# Design review: a nanobody against an XRE-family transcriptional regulator

The target, a Solirubrobacterales transcriptional regulator with an XRE-family helix-turn-helix domain (possibly one domain of the full protein): MPGRSRHHLDLGEAIRARRRDLGISQEALADRIGIDRTYLSGIERGERNPSYTNLLRIASALRVPFSELQAAAEARSAQKRA

The starting nanobody, 118 residues: QVQLVESGGGLVQAGGSLRLSCAASRSVLGLLVVGWYRQAPGKQRELVADISTRGRTIYADSVKGRFTIARDNAKNTAYLQMNSLKPEDTAVYYCNAYIEFHPQEELWGQGTQVTVSS

The site spans target residues G23 to G34 and L56 to P65, including two arginines, helical R32 and loop residue R63. In the starting design, binder D50 forms a salt bridge with R32, while S52, R56 and I58, also in CDR2, pack against it. Binder Y37, N96, Y98 and E106 gather around target R63. From CDR3, F101 rests on target L56 and R57, and P103 and Q104 meet target P65.

Numbering is sequential along each chain and follows no antibody scheme. Every structure and effect described here is computed rather than measured.

## S52N + I58L

Predicted binding after S52→N + I58→L is much stronger. Binder L58 keeps the isoleucine's contacts with target I24 and R32 and adds A28, while N52 only grazes the R32 side chain that serine packs against. Elsewhere, binder D61 gains packing on target I24 and a hydrogen bond to the S25 backbone, and binder R54 no longer sits near the like charge of target R57.

Leucine, which branches farther from the backbone, may seat CDR2 better, but the two edits cannot be separated. Both carry forward as the current lead.

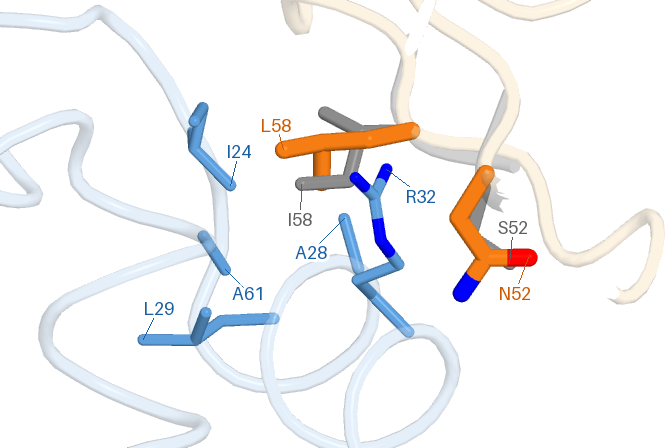
I58→L and S52→N beside target I24, A28, L29, R32 and A61, with old side chains gray, new ones orange and target residues blue. Throughout, dashed lines are the polar contacts of just the one model drawn; the discussion ignores those that don't recur across predictions.

## Y59E + E100D

Y59→E + E100→D is predicted to be affinity-enhancing. In CDR3, the shorter D100 hydrogen-bonds to target S60, which the glutamate only brushes. Binder position 59 stays at the fringe of target I24 and A28. Binder N52 now packs against target R32 and binder R56 against target G34, although L58 loses its A28 packing.

The new hydrogen bond is a plausible source of the gain, but E59 may contribute. Both edits join the current lead.

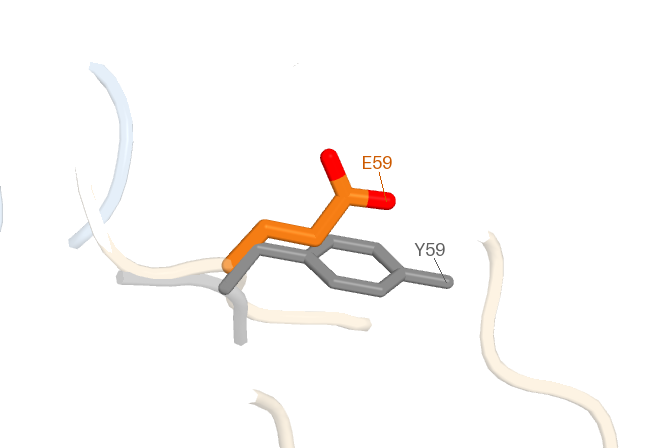
Y59→E, with no target residue near enough to draw.

## L58D + Y98Q

Relative to the current lead, L58→D + Y98→Q is predicted to be highly detrimental to binding. In the current lead, L58 covers target I24 and R32, while Y98 hydrogen-bonds to target R32 and the S60 backbone and lies against R63.

The variant cannot be placed reliably, so its contacts are unknown. A charge beside hydrophobic I24 and the loss of an aromatic face against R63 could each be costly.

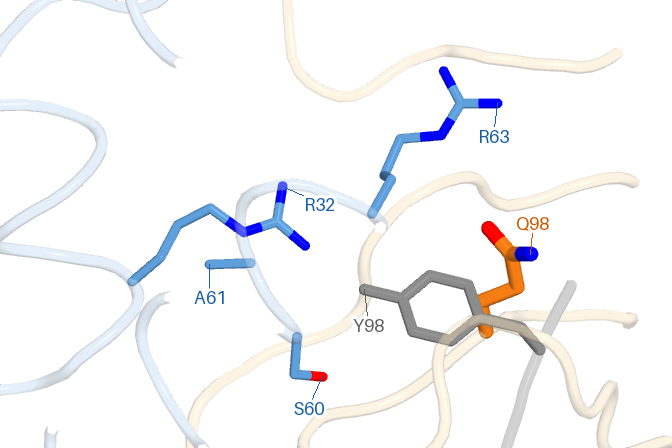
Y98→Q with target R32, S60, A61 and R63.

## N52D + L58I

The N52→D + L58→I variant's predicted affinity for the target falls sharply. Binder D52 keeps its packing on target R32 and adds a salt bridge, and I58 still meets target I24 and R32. The only contact lost is between binder R56 and target G34.

These contacts do not explain so large a drop. They do show that an extra salt bridge is no guarantee of a better design.

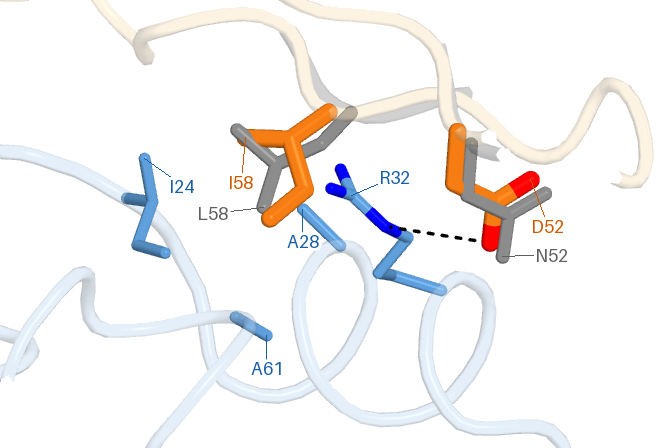
L58→I and N52→D with target I24, A28, R32 and A61.

## L58V + D100P

The computed verdict on L58→V + D100→P is greatly reduced binding, and no dependable complex emerges. Valine has less reach than leucine toward target I24 and R32. Proline cannot reproduce the aspartate's hydrogen bond to target S60, and it constrains the backbone next to binder F101. Either change could be responsible.

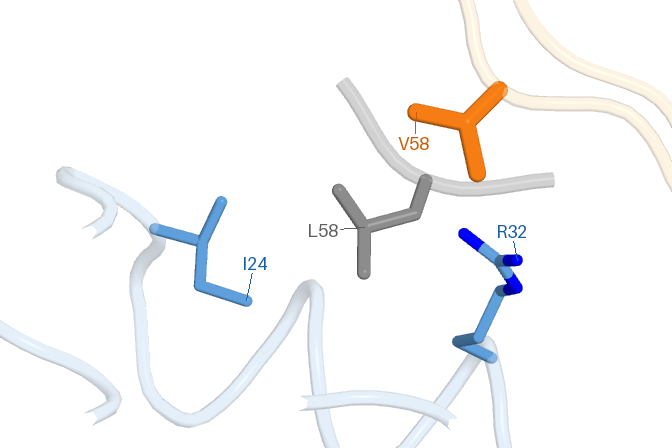
L58→V with target I24 and R32.

## N52S + D100S

With N52→S + D100→S, modelled binding to the target is severely diminished. The current lead uses N52 to pack against target R32 and D100 to hydrogen-bond to target S60, whereas the variant's placement is uncertain.

Serine is polar but may be too short for these roles. The starting design does form an interface with S52, however, so that residue's effect may depend on its neighbours.

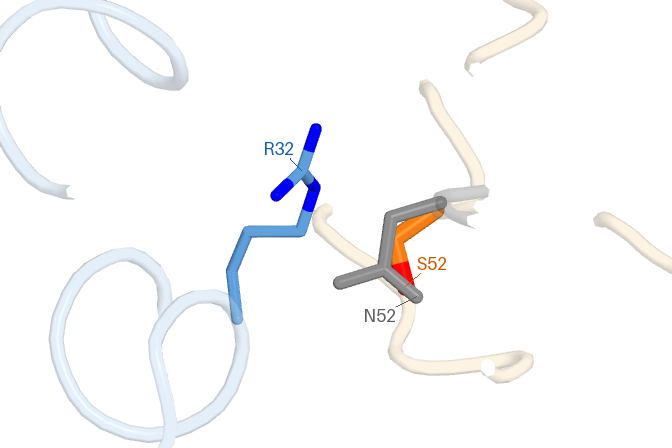
N52→S with target R32, the variant superimposed on the earlier design's pose.

## V33N + N96W

Binding after V33→N + N96→W is expected to be much weaker. In the current lead, V33 of CDR1 only skims target R32, while N96 of CDR3 hydrogen-bonds to target R63.

The variant yields no trustworthy arrangement. Bulky tryptophan may crowd the space around R63 while removing a polar partner, although a disturbance of CDR1 is also possible.

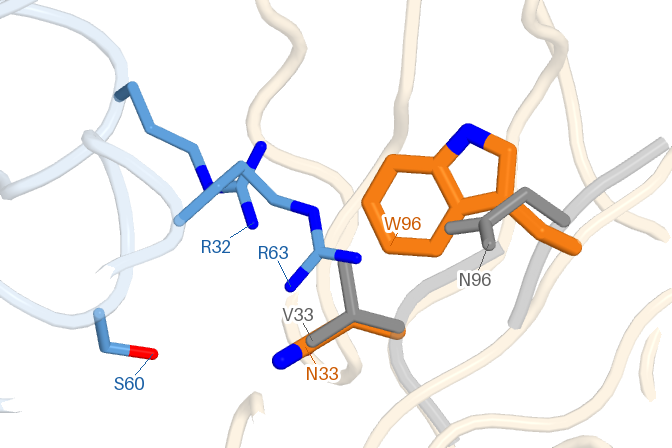
N96→W and V33→N with target R32, S60 and R63.

## D50L + P103G

The prediction marks D50→L + P103→G as strongly affinity-reducing. In the current lead, D50 forms salt bridges with both target R32 and R63, and P103 rests against R63 and V64. The variant docks differently, with L50 on target I33 and R57 and G103 just reaching I35 and N54.

Removing the charge between the arginines probably releases an anchor, and glycine may loosen CDR3 as well.

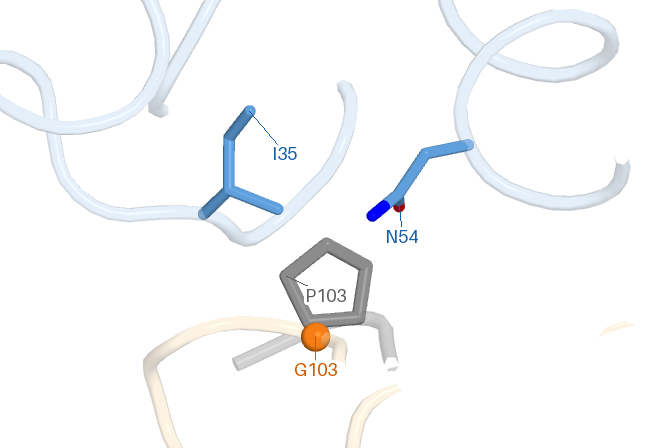
P103→G with target I35 and N54, the earlier binder superimposed on the variant's pose.

## V33Q + Y98N

V33→Q + Y98→N is expected to be very harmful to binding compared with the current lead. Binder Q33 reaches farther than valine and takes over the tyrosine's hydrogen bonds to target R32 and the S60 backbone. N98, however, hardly meets target R63, and binder R54 again approaches the like charge of target R57.

Replacing the hydrogen bonds is not enough, which suggests that the tyrosine ring's packing matters in its own right.

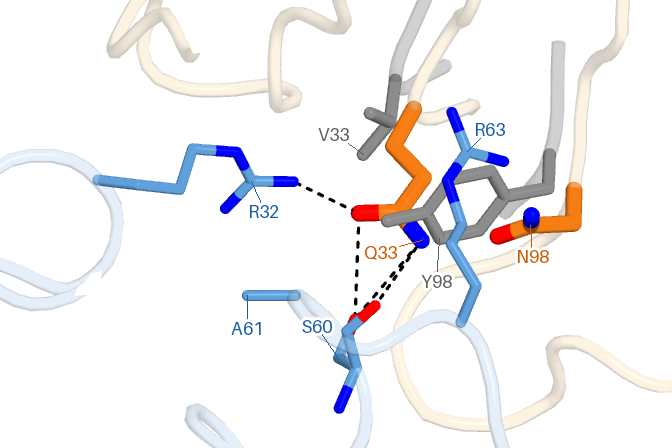
Y98→N and V33→Q with target R32, S60, A61 and R63.

## L31E + I99R

The L31→E + I99→R variant's modelled affinity for the target increases. Neither binder position, 31 in CDR1 or 99 in CDR3, holds a lasting target contact before or after, so the contacts offer no explanation.

Replacing two hydrophobic side chains with charged ones might suit exposed positions or favor a useful loop shape, but that is conjecture. Both edits enter the current lead.

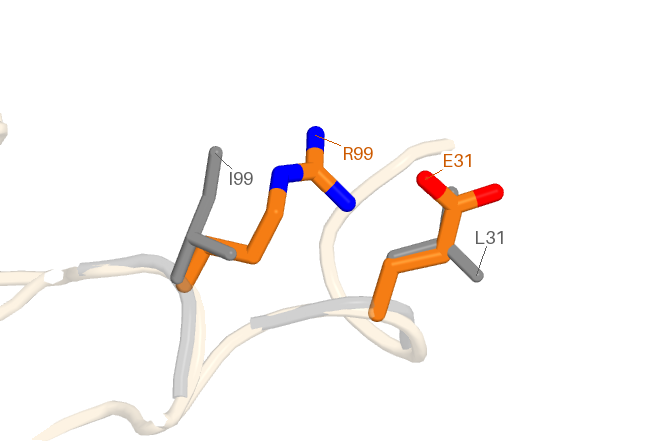
L31→E and I99→R, with no target residue close enough to show.

## G35A + T57S

The verdict on G35→A + T57→S is essentially unchanged predicted binding. Binder position 35 remains in marginal contact with target R63. S57 still brushes target R32 but no longer A28, and framework L47 loses its packing against R63.

These small changes appear tolerated together, but they bring no advantage and are not kept.

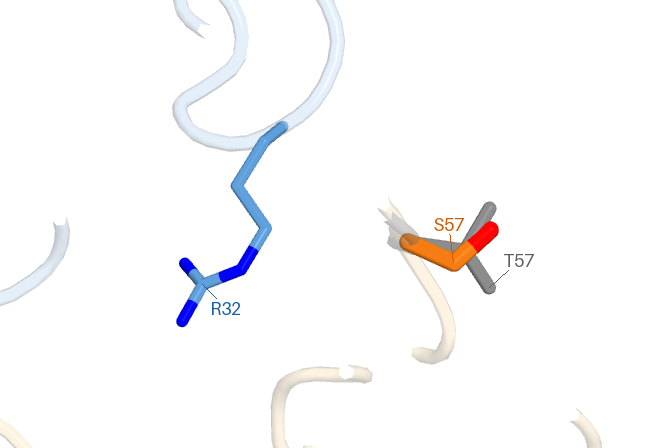
T57→S with target R32.

## R56N + E106D

With R56→N + E106→D, predicted binding to the target is diminished. Binder N56 retains packing on target R32 but loses the arginine's hydrogen bond to the D31 backbone and its contact with G34. Binder E106, by now only lightly touching target R63, gives way to an aspartate with no persistent contact.

Both side chains are shorter, so lost reach is a reasonable reading. The current lead stands.

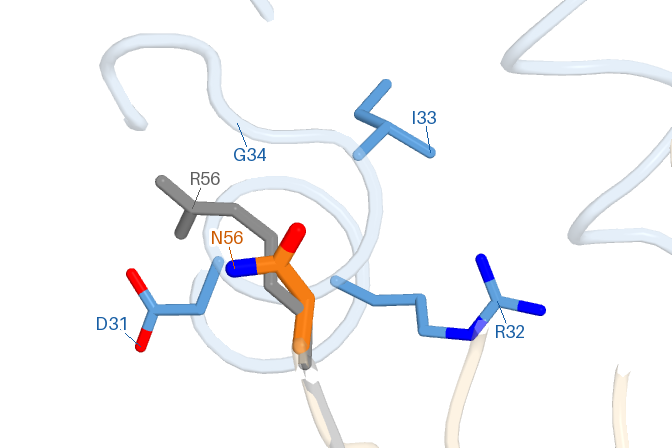
R56→N with target D31, R32, I33 and G34.

## L58N + E59L

Computed binding after L58→N + E59→L is far weaker, and the binder finds no well-defined position. Asparagine puts a polar amide where leucine meets target I24 and R32. The new leucine at 59 occupies a position that only grazes target I24 and A28, so it is probably poorly placed to compensate.

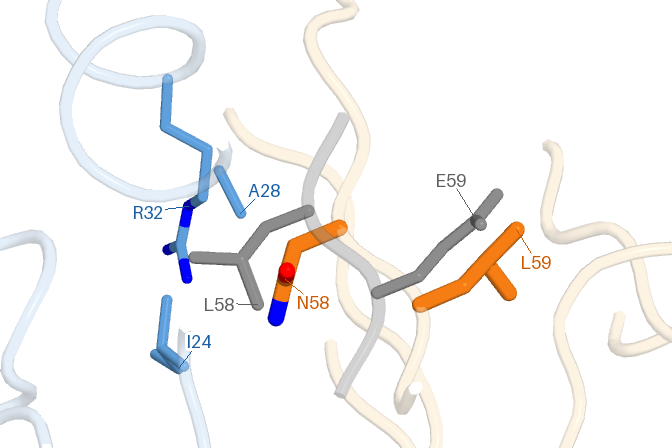
L58→N and E59→L with target I24, A28 and R32.

## L58I + Y98E

L58→I + Y98→E is modelled as strongly affinity-reducing. The edits reshape the side chain against target I24 and R32 and remove the tyrosine that lies on R63 and hydrogen-bonds to the S60 backbone.

The resulting complex is too uncertain to read. Glutamate could in principle pair with an arginine, but it offers no flat ring to pack against one. Isoleucine may share the blame.

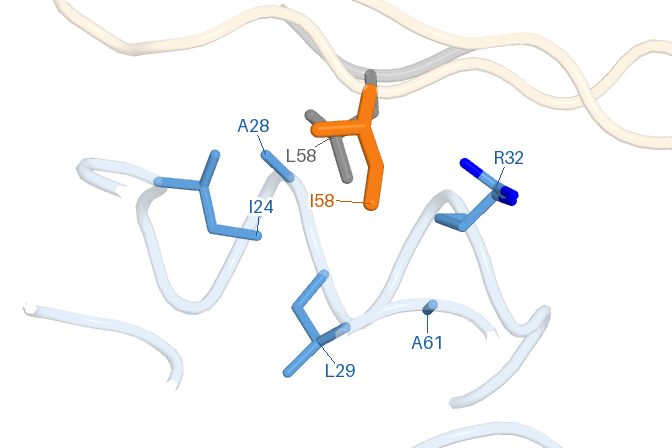
L58→I with target I24, A28, L29, R32 and A61.

## D50L + L58V

Against the current lead, D50→L + L58→V is predicted to be severely detrimental to binding. The salt bridges from position 50 to target R32 and R63 disappear and the binder shifts. L50 meets target I33, while V58 leaves I24 and lies against R32, S60 and A61. Binder Y37 and L47 lose their packing on R63, as does N52 on R32.

Both variants carrying L50 move on the target, which suggests that D50 helps fix the binder's position.

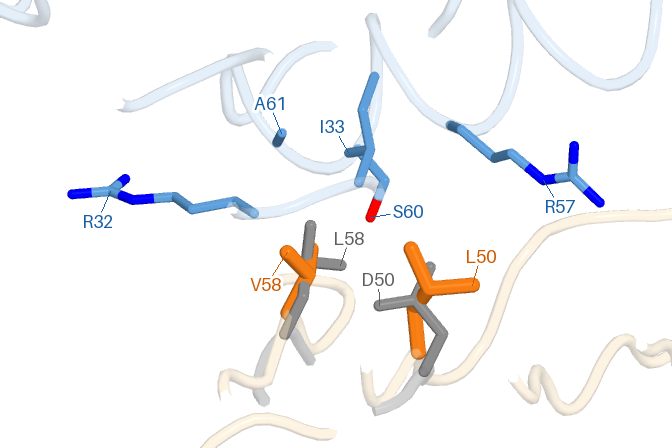
L58→V and D50→L with target R32, I33, R57, S60 and A61, the earlier binder superimposed on the variant's pose.

## G35E + N52E

The G35→E + N52→E variant's predicted affinity for the target drops steeply. In the current lead, G35 lies just within reach of target R63, and N52 packs against R32 and hydrogen-bonds to its backbone.

No reliable placement is found for the variant. Despite the nearby arginines, glutamate may not fit where glycine sits, and at 52 it lacks the amide's hydrogen-bond donor. Both new charges might also repel binder D50.

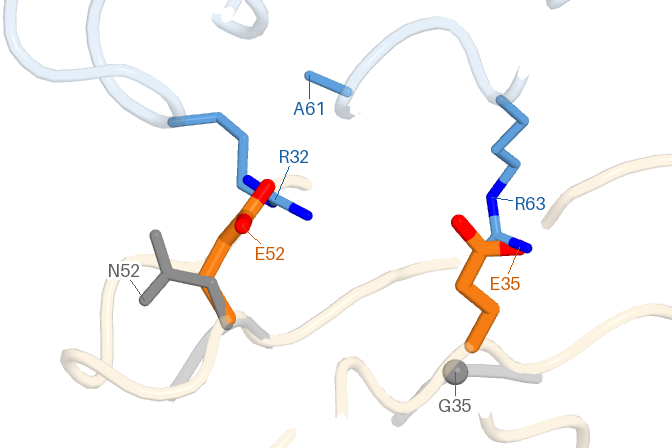
N52→E and G35→E with target R32, A61 and R63, the variant superimposed on the earlier design's pose.

## The resulting design and what the target wants

The best design overall carries L31→E + S52→N + I58→L + Y59→E + I99→R + E100→D. It is predicted to bind far better than the starting nanobody, and its interface is modelled with confidence.

Its sequence: QVQLVESGGGLVQAGGSLRLSCAASRSVLGELVVGWYRQAPGKQRELVADINTRGRTLEADSVKGRFTIARDNAKNTAYLQMNSLKPEDTAVYYCNAYRDFHPQEELWGQGTQVTVSS

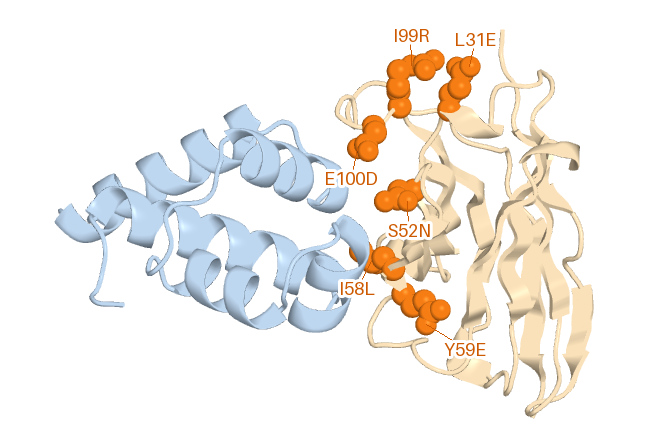
The whole final complex, with the target pale blue, the binder pale orange and side chains that differ from the start as orange spheres.

The predictions favor a binder organized around target R32 and R63, although paired edits make each position's role an inference. Binder D50 supplies a negative charge shared by both arginines. Around R63, the favored set is an aromatic Y98, a compact polar N96, and framework Y37 and L47. Around R32, it is a neutral amide at 52, a long arginine at 56 that reaches the target backbone, and leucine at 58, which also covers target I24.

At the edges, binder D61 holds target G23 to S25, D100 hydrogen-bonds to target S60, and F101, P103 and Q104 pack along the stretch from L56 to P65. Charged residues at binder 31 and 99 are favored as a pair, without steady target contact.

The predictions argue against a hydrophobic residue at 50, polar or beta-branched residues at 58, loss of the ring at 98, and large side chains at 35 or 96. They also discourage serine or proline at 100 and shortening 56 and 106 together. Although the site is rich in arginine, every variant that adds an acid at 35, 52, 58 or 98 fares much worse. The favored arrangement is one well-placed carboxylate between R32 and R63, surrounded by side chains that fit closely against them.